Shaping an antibody against Ribonuclease Z

A glycine in a surface loop is the most distinctive residue of this site on Ribonuclease Z from an Oscillospiraceae bacterium. With no side chain, it offers its backbone for hydrogen bonding. Nearby lie a helix, another loop, and strands that mix charged and hydrophobic residues.

Target sequence: MKMFICTDKNGGTAFADRRQSSDSAVRKKIFEITGGKPLYLNSYSAQQFEDKSGLIISEDFISNMHKGDFCFAENTCPDLSLFDELYIFNWNRNYPADKYFEPAPAFKRVKSEKFTGTSHDKITLTVYRREAK

Starting antibody Fv: VH: EVQLQESGPSLVKPSQTLSLTCSVTGDSATYLYWSWIRKFPGNKLEYMGYIDQVGSTDYHPSLKSRISITRDTSKNQYYLQLNSVTTEDTATYYCASGSLSVWGAGTTVTVSS VL: DIVLTQSPATLSVTPGDSVSLSCRASQSIYNFLHWYQQKSHESPRLLIKYASKLESGIPSRFSGSGSGTDFTLSINSVETEDFGMYFCQQNLGQPLTFGGGTKLEIK

Structure prediction before any mutation:
């Protein structure tokens, strides 16, 4: 399975169960990467998407996902053992945080790119793939 | 704005390897993976598999033992290999964007002795 | 595999008629059903994505409806350029699958 996640400069993901930030350029990039395949997410995350096409909205979305499916995680962190690819958007800013994320050691960086956000000067996308044992 | 063109032999003998090239031109930066599809005589379409932006592949289960999809990102080309072909592999072969929103023109391959 | 069953196999109509093409999925695919047109000697052309969303550049006489297992492509007032093959395609499950097609032909 594949996961999209957003972090601040220090790996922060959320504060008081709320996302740190959002950006329409990140949402656009997510759909470019899914290529029309389903994106699994909870109702909180779904609220930031104006067009719900291509979304599967479920609070328990992990239980409905299959190999190769994408999810978007914001205020929850799924069990990483289920994932083989991570798509991490870094805000390149510091935000308040009480939750943190970093890739487990089994994940290798395979791609990094920077792009201009709508409300952020620069957003860094880093793609990780689980190392074969 | 993006164009796809398949190329390769139009005739392949049984038991040989079918090799096709998809050449991608134009503004392809937003297309992060590429698929192969074939259309059999009688208008049946079969999705064969894809290669993604990091080189990972996923194949139709019935083809897994004999299919290979590879790429050369410096040439913006994507390759299909199908081993041990039979007359049942006679089809028109298409490459397409991962969302199947953009298709190549297709190339007809006949498998015959 | 998710099986898509299209009906009818052939639909013969006169230009100006309104028609509906059916696609049924073997299990729920939510709205992850897409419609394609293929004319003779052409590549497939995306018409409708996510059951009901018209692709840019497609005439408004085309529309899609349905969710779950039962889906319909509608053409209001068929034009001579509309004759050809129509396929539904799902991308909820792997492998991606196509329906067997409906041939729209002149009566």
């Amino acid at each position: 399975m594949k996961m999209f996640i957003c972090t601040d400069k220090n790996g922060g993901t959320a504060f008081a169960d709320r996302r740190q930030s959002s950006d329409s350029a990140v949402r656009k990039k997510i759909f470019e990467i899914t290529g029309g395949k389903p994106l699994y997410l909870n109702s909180y995350s779904a609220q930031q998407f104006e067009d719900k096409s291509g979304l599967i909205i479920s609070e328990d979305f992990i239980s409905n996902m299959h190999k190769g499916d994408f999810c978007f995680a914001e205020n929850t962190c799924p069990d990483l053992s289920l994932f083989d690819e991570l798509y991490i958007f870094n805000w390149n800013r510091n935000y308040p945080a009480d939750k943190y994320f970093e890739p487990a050691p089994a994940f290798k960086r395979v791609k990094s790119e920077k792009f201009t956000g709508t409300s952020h000067d620069k957003i860094t996308l880093t793609v990780y793939r689980r190392e074969a044992k | 704005e993006v164009q796809l063109q398949e190329s390769g032999p139009s005739l392949v003998k049984p038991s040989q390897t079918l090799s096709l090239t998809c050449s991608v031109t134009g503004d392809s930066a937003t297309y992060l993976y590429w698929s192969w599809i074939r259309k059999f005589p009688g208008n049946k379409l079969e999705y064969m598999g894809y290669i993604d932006q990091v080189g990972s592949t996923d194949y139709h289960p019935s083809l897994k033992s004999r299919i290979s999809i590879t790429r050369d990102t410096s040439k913006n080309q994507y390759y299909l290999q199908l081993n041990s072909v039979t007359t049942e592999d006679t089809a028109t072969y298409y490459c397409a964007s991962g969302s199947l929103s953009v298709w190549g023109a297709g190339t007809t391959v006949t498998v015959s002795s | 595999d998710i099986v898509l069953t299209q009906s009818p196999a052939t639909l013969s109509v006169t230009p100006g008629d309104s028609v509906s093409l059916s696609c049924r999925a073997s299990q729920s695919i939510y709205n992850f059903l897409h419609w394609y047109q293929q004319k003779s000697h052409e590549s497939p052309r995306l018409l409708i994505k996510y059951a009901s969303k018209l692709e840019s550049g497609i005439p408004s006489r085309f529309s899609g409806s349905g969710s779950g297992t039962d889906f319909t492509l509608s053409i209001n007032s068929v034009e001579t350029e509309d004759f050809g093959m129509y396929f539904c395609q799902q991308n909820l499950g792997q492998p991606l699958t196509f329906g067997g097609g409906t041939k729209l032909e002149i009566k």

All structures and effects here come from a structural model, so they are plausible predictions that no experiment has checked. H: and L: mark the antibody's heavy and light chains, numbered sequentially, and target residues have no prefix. Each variant is built on and compared with the template, the best design so far.

What comes of S to P at position H:56 in CDR-H2, with G to N at position H:98 in CDR-H3?

Prediction: The variant is a far poorer predicted binder. Proline lacks the hydroxyl of H:S56, and the hydrogen bond to R129 disappears. H:N98 bonds to the E32 backbone, but H:Y33 loses its hold on T34 and G35. Either mutation could be responsible.

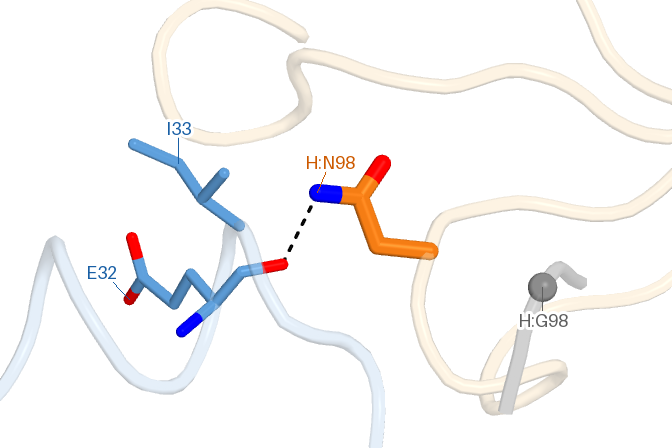
G to N at position H:98 beside E32 and I33, with the old residue gray, the new one orange and the target's residues blue. Each close-up shows one of several predicted models, with close polar atoms joined by dashes; the text goes by what most predictions agree on, which may be fewer bonds.

How does CDR-H3 take G to Y at position H:98 and S to R at position H:99?

Prediction: This is a poorer predicted binder. H:Y98 rests against G35 and K37, while H:R99 keeps serine's contact with G35 and bonds to the F31 backbone. However, H:Y33 moves its hydrogen bond from T34 to I33, and L:Y50 stops packing against G36. The added bulk may unsettle its neighbours.

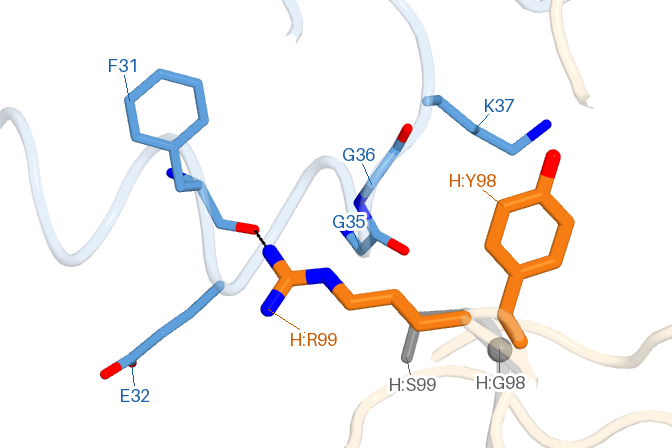
G to Y at position H:98 and S to R at position H:99, with F31, G35 and K37.

What about Y to M at position L:30 in CDR-L1, with Y to R at position L:50 in CDR-L2?

Prediction: The result is a far poorer predicted binder, with no reliable placement on the target. In the template, L:Y30 leans on I56, while L:Y50 covers G36, S53 and G54 and bonds to the G36 backbone. Flat rings plausibly suit these surfaces better than flexible chains.

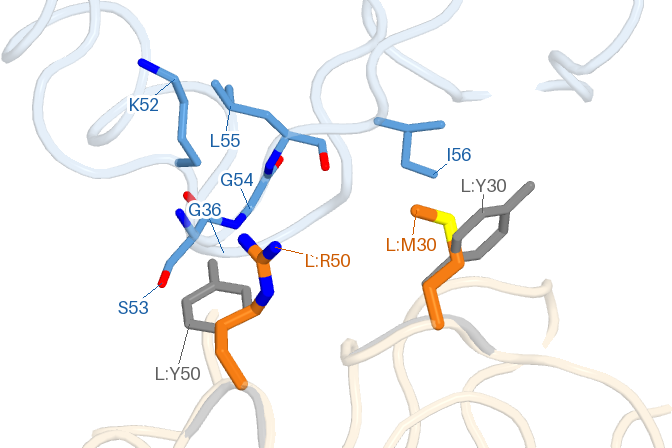
Y to M at position L:30 and Y to R at position L:50, overlaid on the template's pose near G36, G54 and I56.

And Y to S at position L:30, with Y to E at position L:50?

Prediction: This too is a far poorer predicted binder, and its pose is uncertain. Both pairs of replacements remove the rings, suggesting that at least one tyrosine matters, though neither is tested alone.

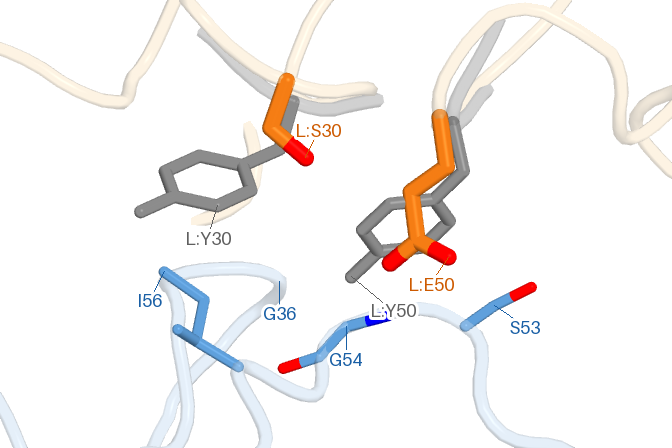
Y to S at position L:30 and Y to E at position L:50, overlaid on the template's pose near G36, G54 and I56.

What follows from S to Y at position H:56 and Y to T at position L:30?

Prediction: The pair makes a far poorer predicted binder that cannot be placed confidently. Tyrosine may be too large for serine's spot beside R129, and threonine may cover I56 less well than a ring.

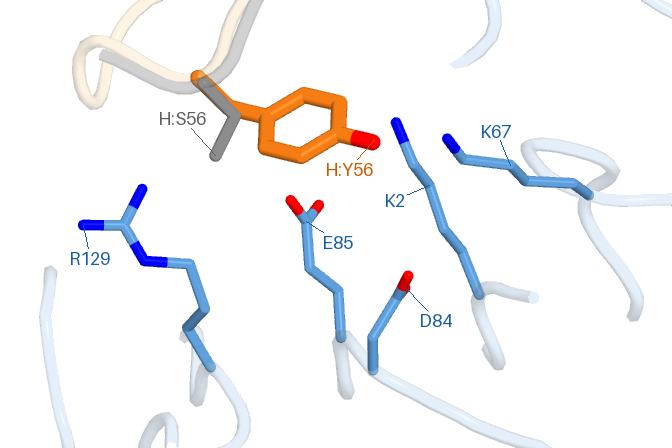
S to Y at position H:56, overlaid on the template's pose near E85 and R129.

How do T to E at position H:30 in CDR-H1 and V to H at position H:54 in CDR-H2 fare?

Prediction: They give a far poorer predicted binder without a dependable pose. H:T30 touches E32, which could repel a glutamate. H:V54 sits against V110 and V127, where a polar histidine may fit badly.

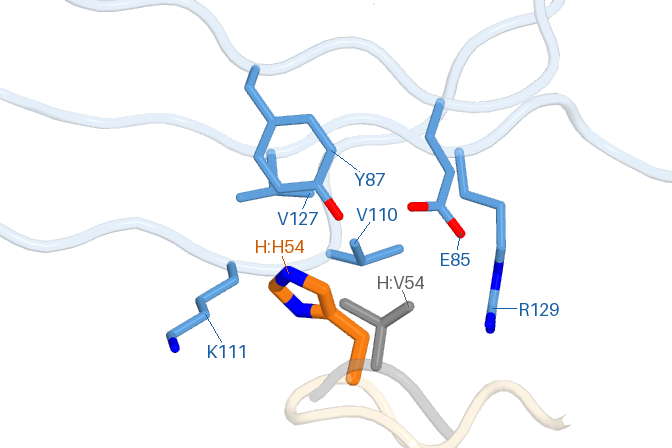
V to H at position H:54, overlaid on the template's pose near V110, V127 and R129.

What does Y to W at position H:31 in CDR-H1 do?

Prediction: The variant is a better predicted binder and becomes the template. The tyrosine has no consistent target contact, whereas tryptophan lies against K29, I33, K111, E113, L125 and V127 and hydrogen-bonds to E113. Its larger ring appears to reach a hydrophobic patch between helix and strands, with an NH to offer the acidic rim. That seems to outweigh packing lost by H:T30, H:L32 and H:Y33.

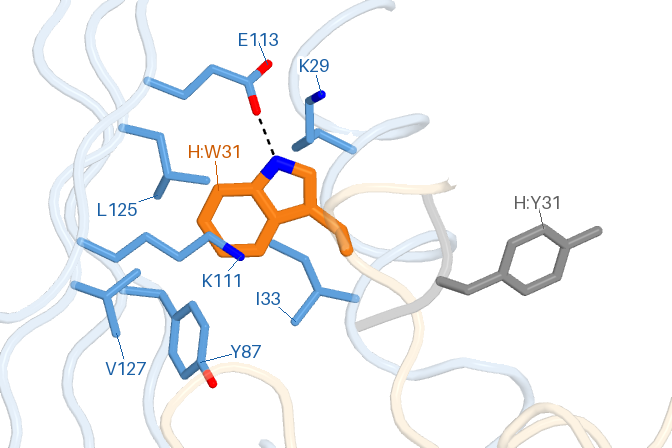
Y to W at position H:31 among I33, K111, E113, L125 and V127, with the old binder overlaid on the new pose.

With H:W31 in place, what about Y to K at position H:50 and S to K at position H:56, both in CDR-H2?

Prediction: This is a far poorer predicted binder, with no settled pose. In the template, H:Y50 lies against K37 and H:S56 now bonds to E85. Lysine might seem to suit E85, but the new charges could be repelled by K2, K37 and R129.

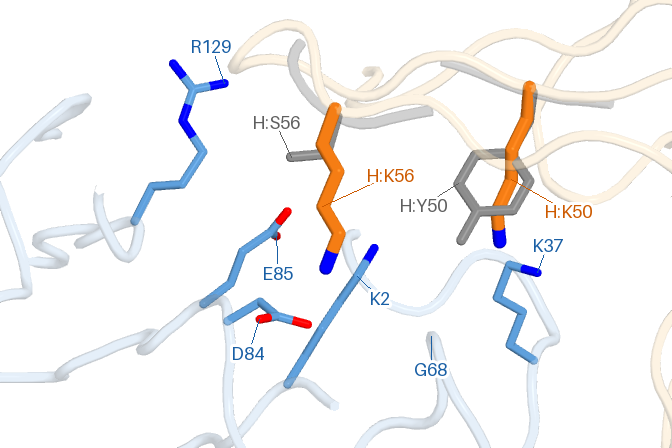
Y to K at position H:50 and S to K at position H:56, overlaid on the template's pose near K2, K37, E85 and R129.

What happens with D to G at position H:52 in CDR-H2?

Prediction: This mutation alone yields a far poorer predicted binder of uncertain placement. H:D52 forms a salt bridge with K2 while sitting near the like-charged E85. Losing the bridge, or loosening the loop with glycine, probably costs more than removing the repulsion gains.

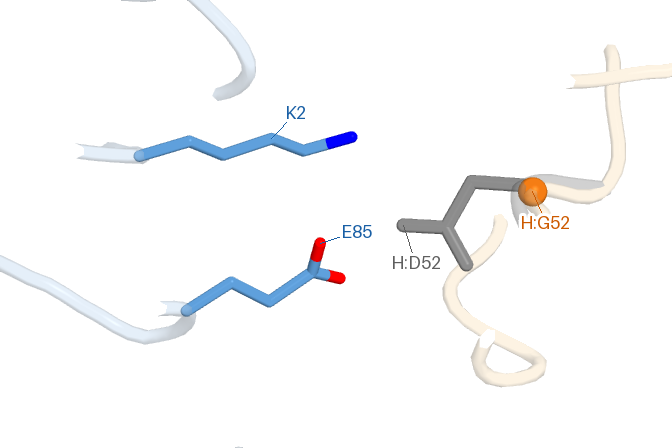
D to G at position H:52, overlaid on the template's pose near K2 and E85.

How does the same loop respond to S to A at position H:56 and D to L at position H:58?

Prediction: The variant is a far poorer predicted binder and lacks a trustworthy pose. Alanine cannot make serine's hydrogen bond to E85, while H:D58 only grazes K67. The missing hydroxyl is a reasonable suspect, but leucine may contribute.

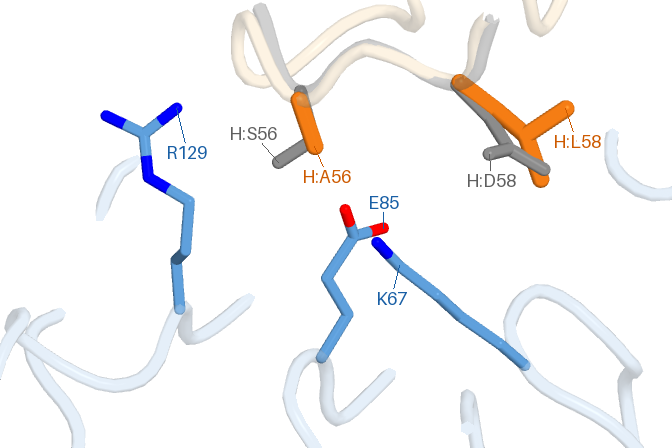
S to A at position H:56 and D to L at position H:58, overlaid on the template's pose near K67, E85 and R129.

What is the effect of Q to Y at position H:53, also in CDR-H2?

Prediction: It is a comparable predicted binder, so the template stays. Glutamine's bond to the I33 backbone gives way to a ring that meets I33, Y87, K111, L125 and V127 and bonds to E113. Meanwhile H:W31 loses I33, L125 and its own bond to E113. The rings seem to compete for one patch.

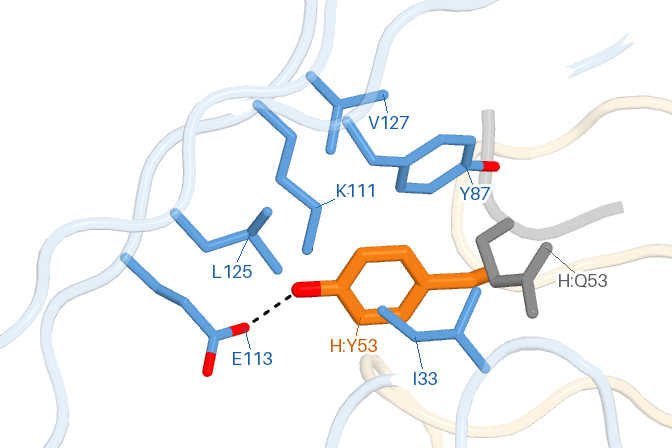
Q to Y at position H:53, with I33, Y87, E113 and L125.

What about N to S at position L:91 in CDR-L3?

Prediction: Predicted binding is about the same, and the mutation is not kept. The shorter serine loses asparagine's bond to the G36 backbone and only brushes G36 and P38, so that bond appears dispensable.

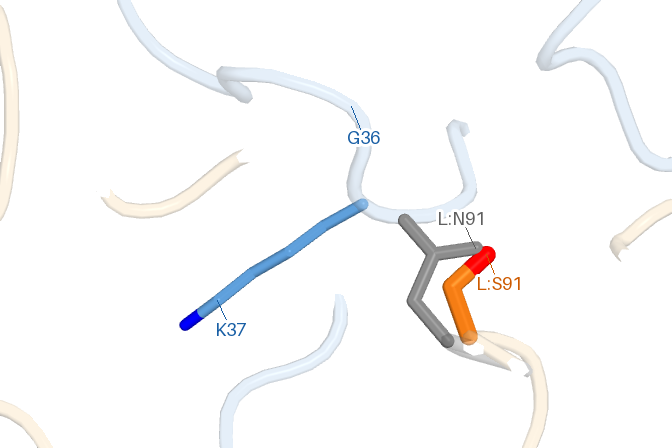
N to S at position L:91, beside G36 and K37.

What does S to N at position H:56 do on its own?

Prediction: It makes a far poorer predicted binder. Serine's bond to E85 is gone, and asparagine finds no lasting partner. The antibody shifts, parting H:Y33 and H:Y50 from K37 and H:D52 from K2. Polarity alone seems insufficient here, and serine's small size probably matters too.

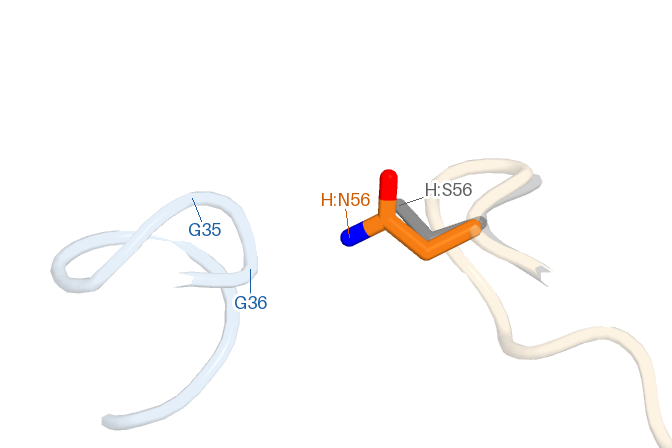
S to N at position H:56, with G35 and G36 drawn and the old binder overlaid on the new pose.

How do Q to D at position H:53 and V to M at position H:54 compare?

Prediction: The variant is a similar predicted binder, leaving the template unchanged. H:D53 gains a salt bridge with K111. H:M54 touches K111 and V127 but gives up E85, V110 and the backbone bond to R129, and H:W31 loses I33, K111 and its bond to E113. Gains and losses apparently cancel.

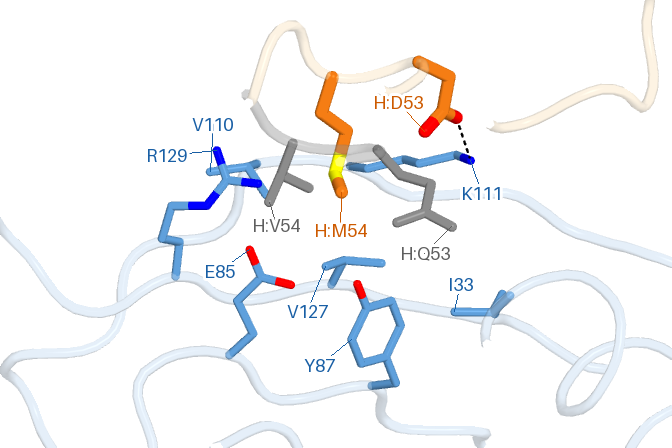
Q to D at position H:53 and V to M at position H:54, with K111, V127 and R129.

How does CDR-H1 respond to W to R at position H:31?

Prediction: Arginine gives a far poorer predicted binder whose position on the target is unclear. In the template, H:W31 rests against K29, I33, K111, E113, L125 and V127 and bonds to E113. Arginine could in principle pair with E113, but it probably covers the hydrophobic patch less well, and K29 and K111 may repel its charge.

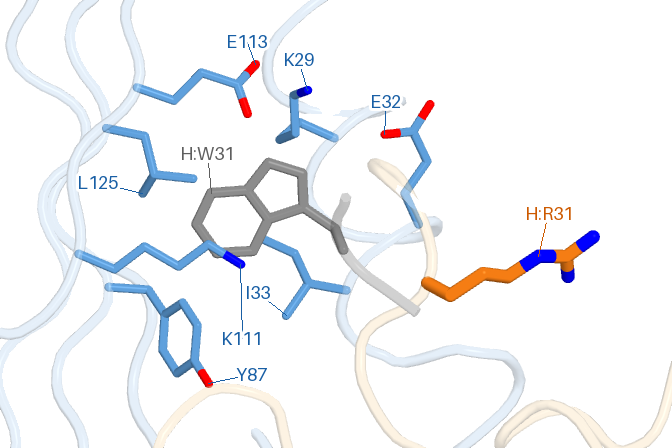
W to R at position H:31, overlaid on the template's pose near K29, I33, K111, E113 and L125.

What comes of V to L at position H:54, with N to Q at position L:31 in CDR-L1?

Prediction: This is a better predicted binder, and both mutations are kept. H:L54 trades E85 and V110 for K111 while retaining V127 and its backbone bond to R129. Where L:N31 scarcely reaches S53, the longer glutamine rests against it and bonds to the backbones of S53 and L55. H:W31 adds Y87, though H:Q53 loses its bond to I33 and H:S99 its packing against G35. The credit cannot be divided between the mutations.

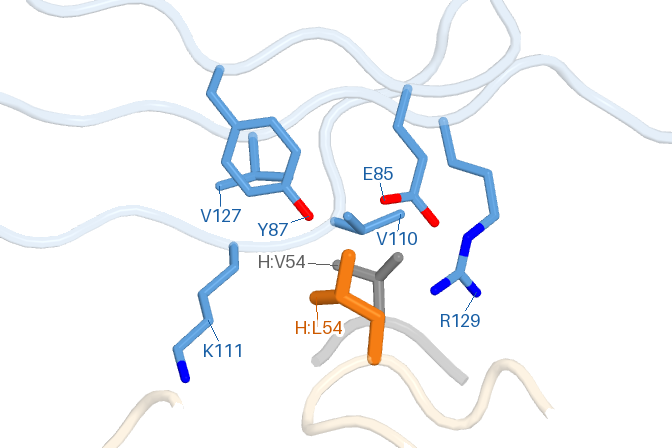
V to L at position H:54, with V110, K111, V127 and R129.

The best design overall carries H:W31, H:L54 and L:Q31. It is a far better predicted binder than the start, with a confidently modelled interface.

Final sequence: VH: EVQLQESGPSLVKPSQTLSLTCSVTGDSATWLYWSWIRKFPGNKLEYMGYIDQLGSTDYHPSLKSRISITRDTSKNQYYLQLNSVTTEDTATYYCASGSLSVWGAGTTVTVSS VL: DIVLTQSPATLSVTPGDSVSLSCRASQSIYQFLHWYQQKSHESPRLLIKYASKLESGIPSRFSGSGSGTDFTLSINSVETEDFGMYFCQQNLGQPLTFGGGTKLEIK

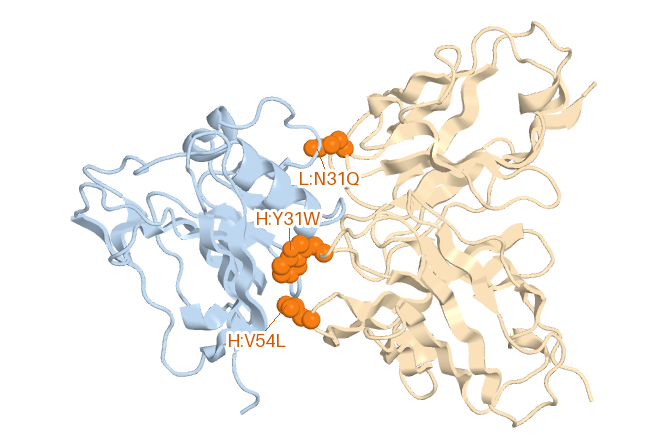
The final complex, with the target pale blue, the binder pale orange and side chains that differ from the start as orange spheres.

The predictions favor tryptophan at H:31, covering I33, Y87, L125 and V127 and bonding to E113. Beside it they favor an aliphatic residue at H:54, a small hydroxyl-bearing serine at H:56 for E85 and R129, and aspartate over glycine at H:52, although its K2 bridge is not evident in the final model. On the light chain they favor keeping the tyrosines at L:30 and L:50, with glutamine at L:31 reaching the target's backbone. They disfavor putting arginine at H:31, replacing H:S56, adding bulk at H:98 and H:99 together, and placing lysines at both H:50 and H:56.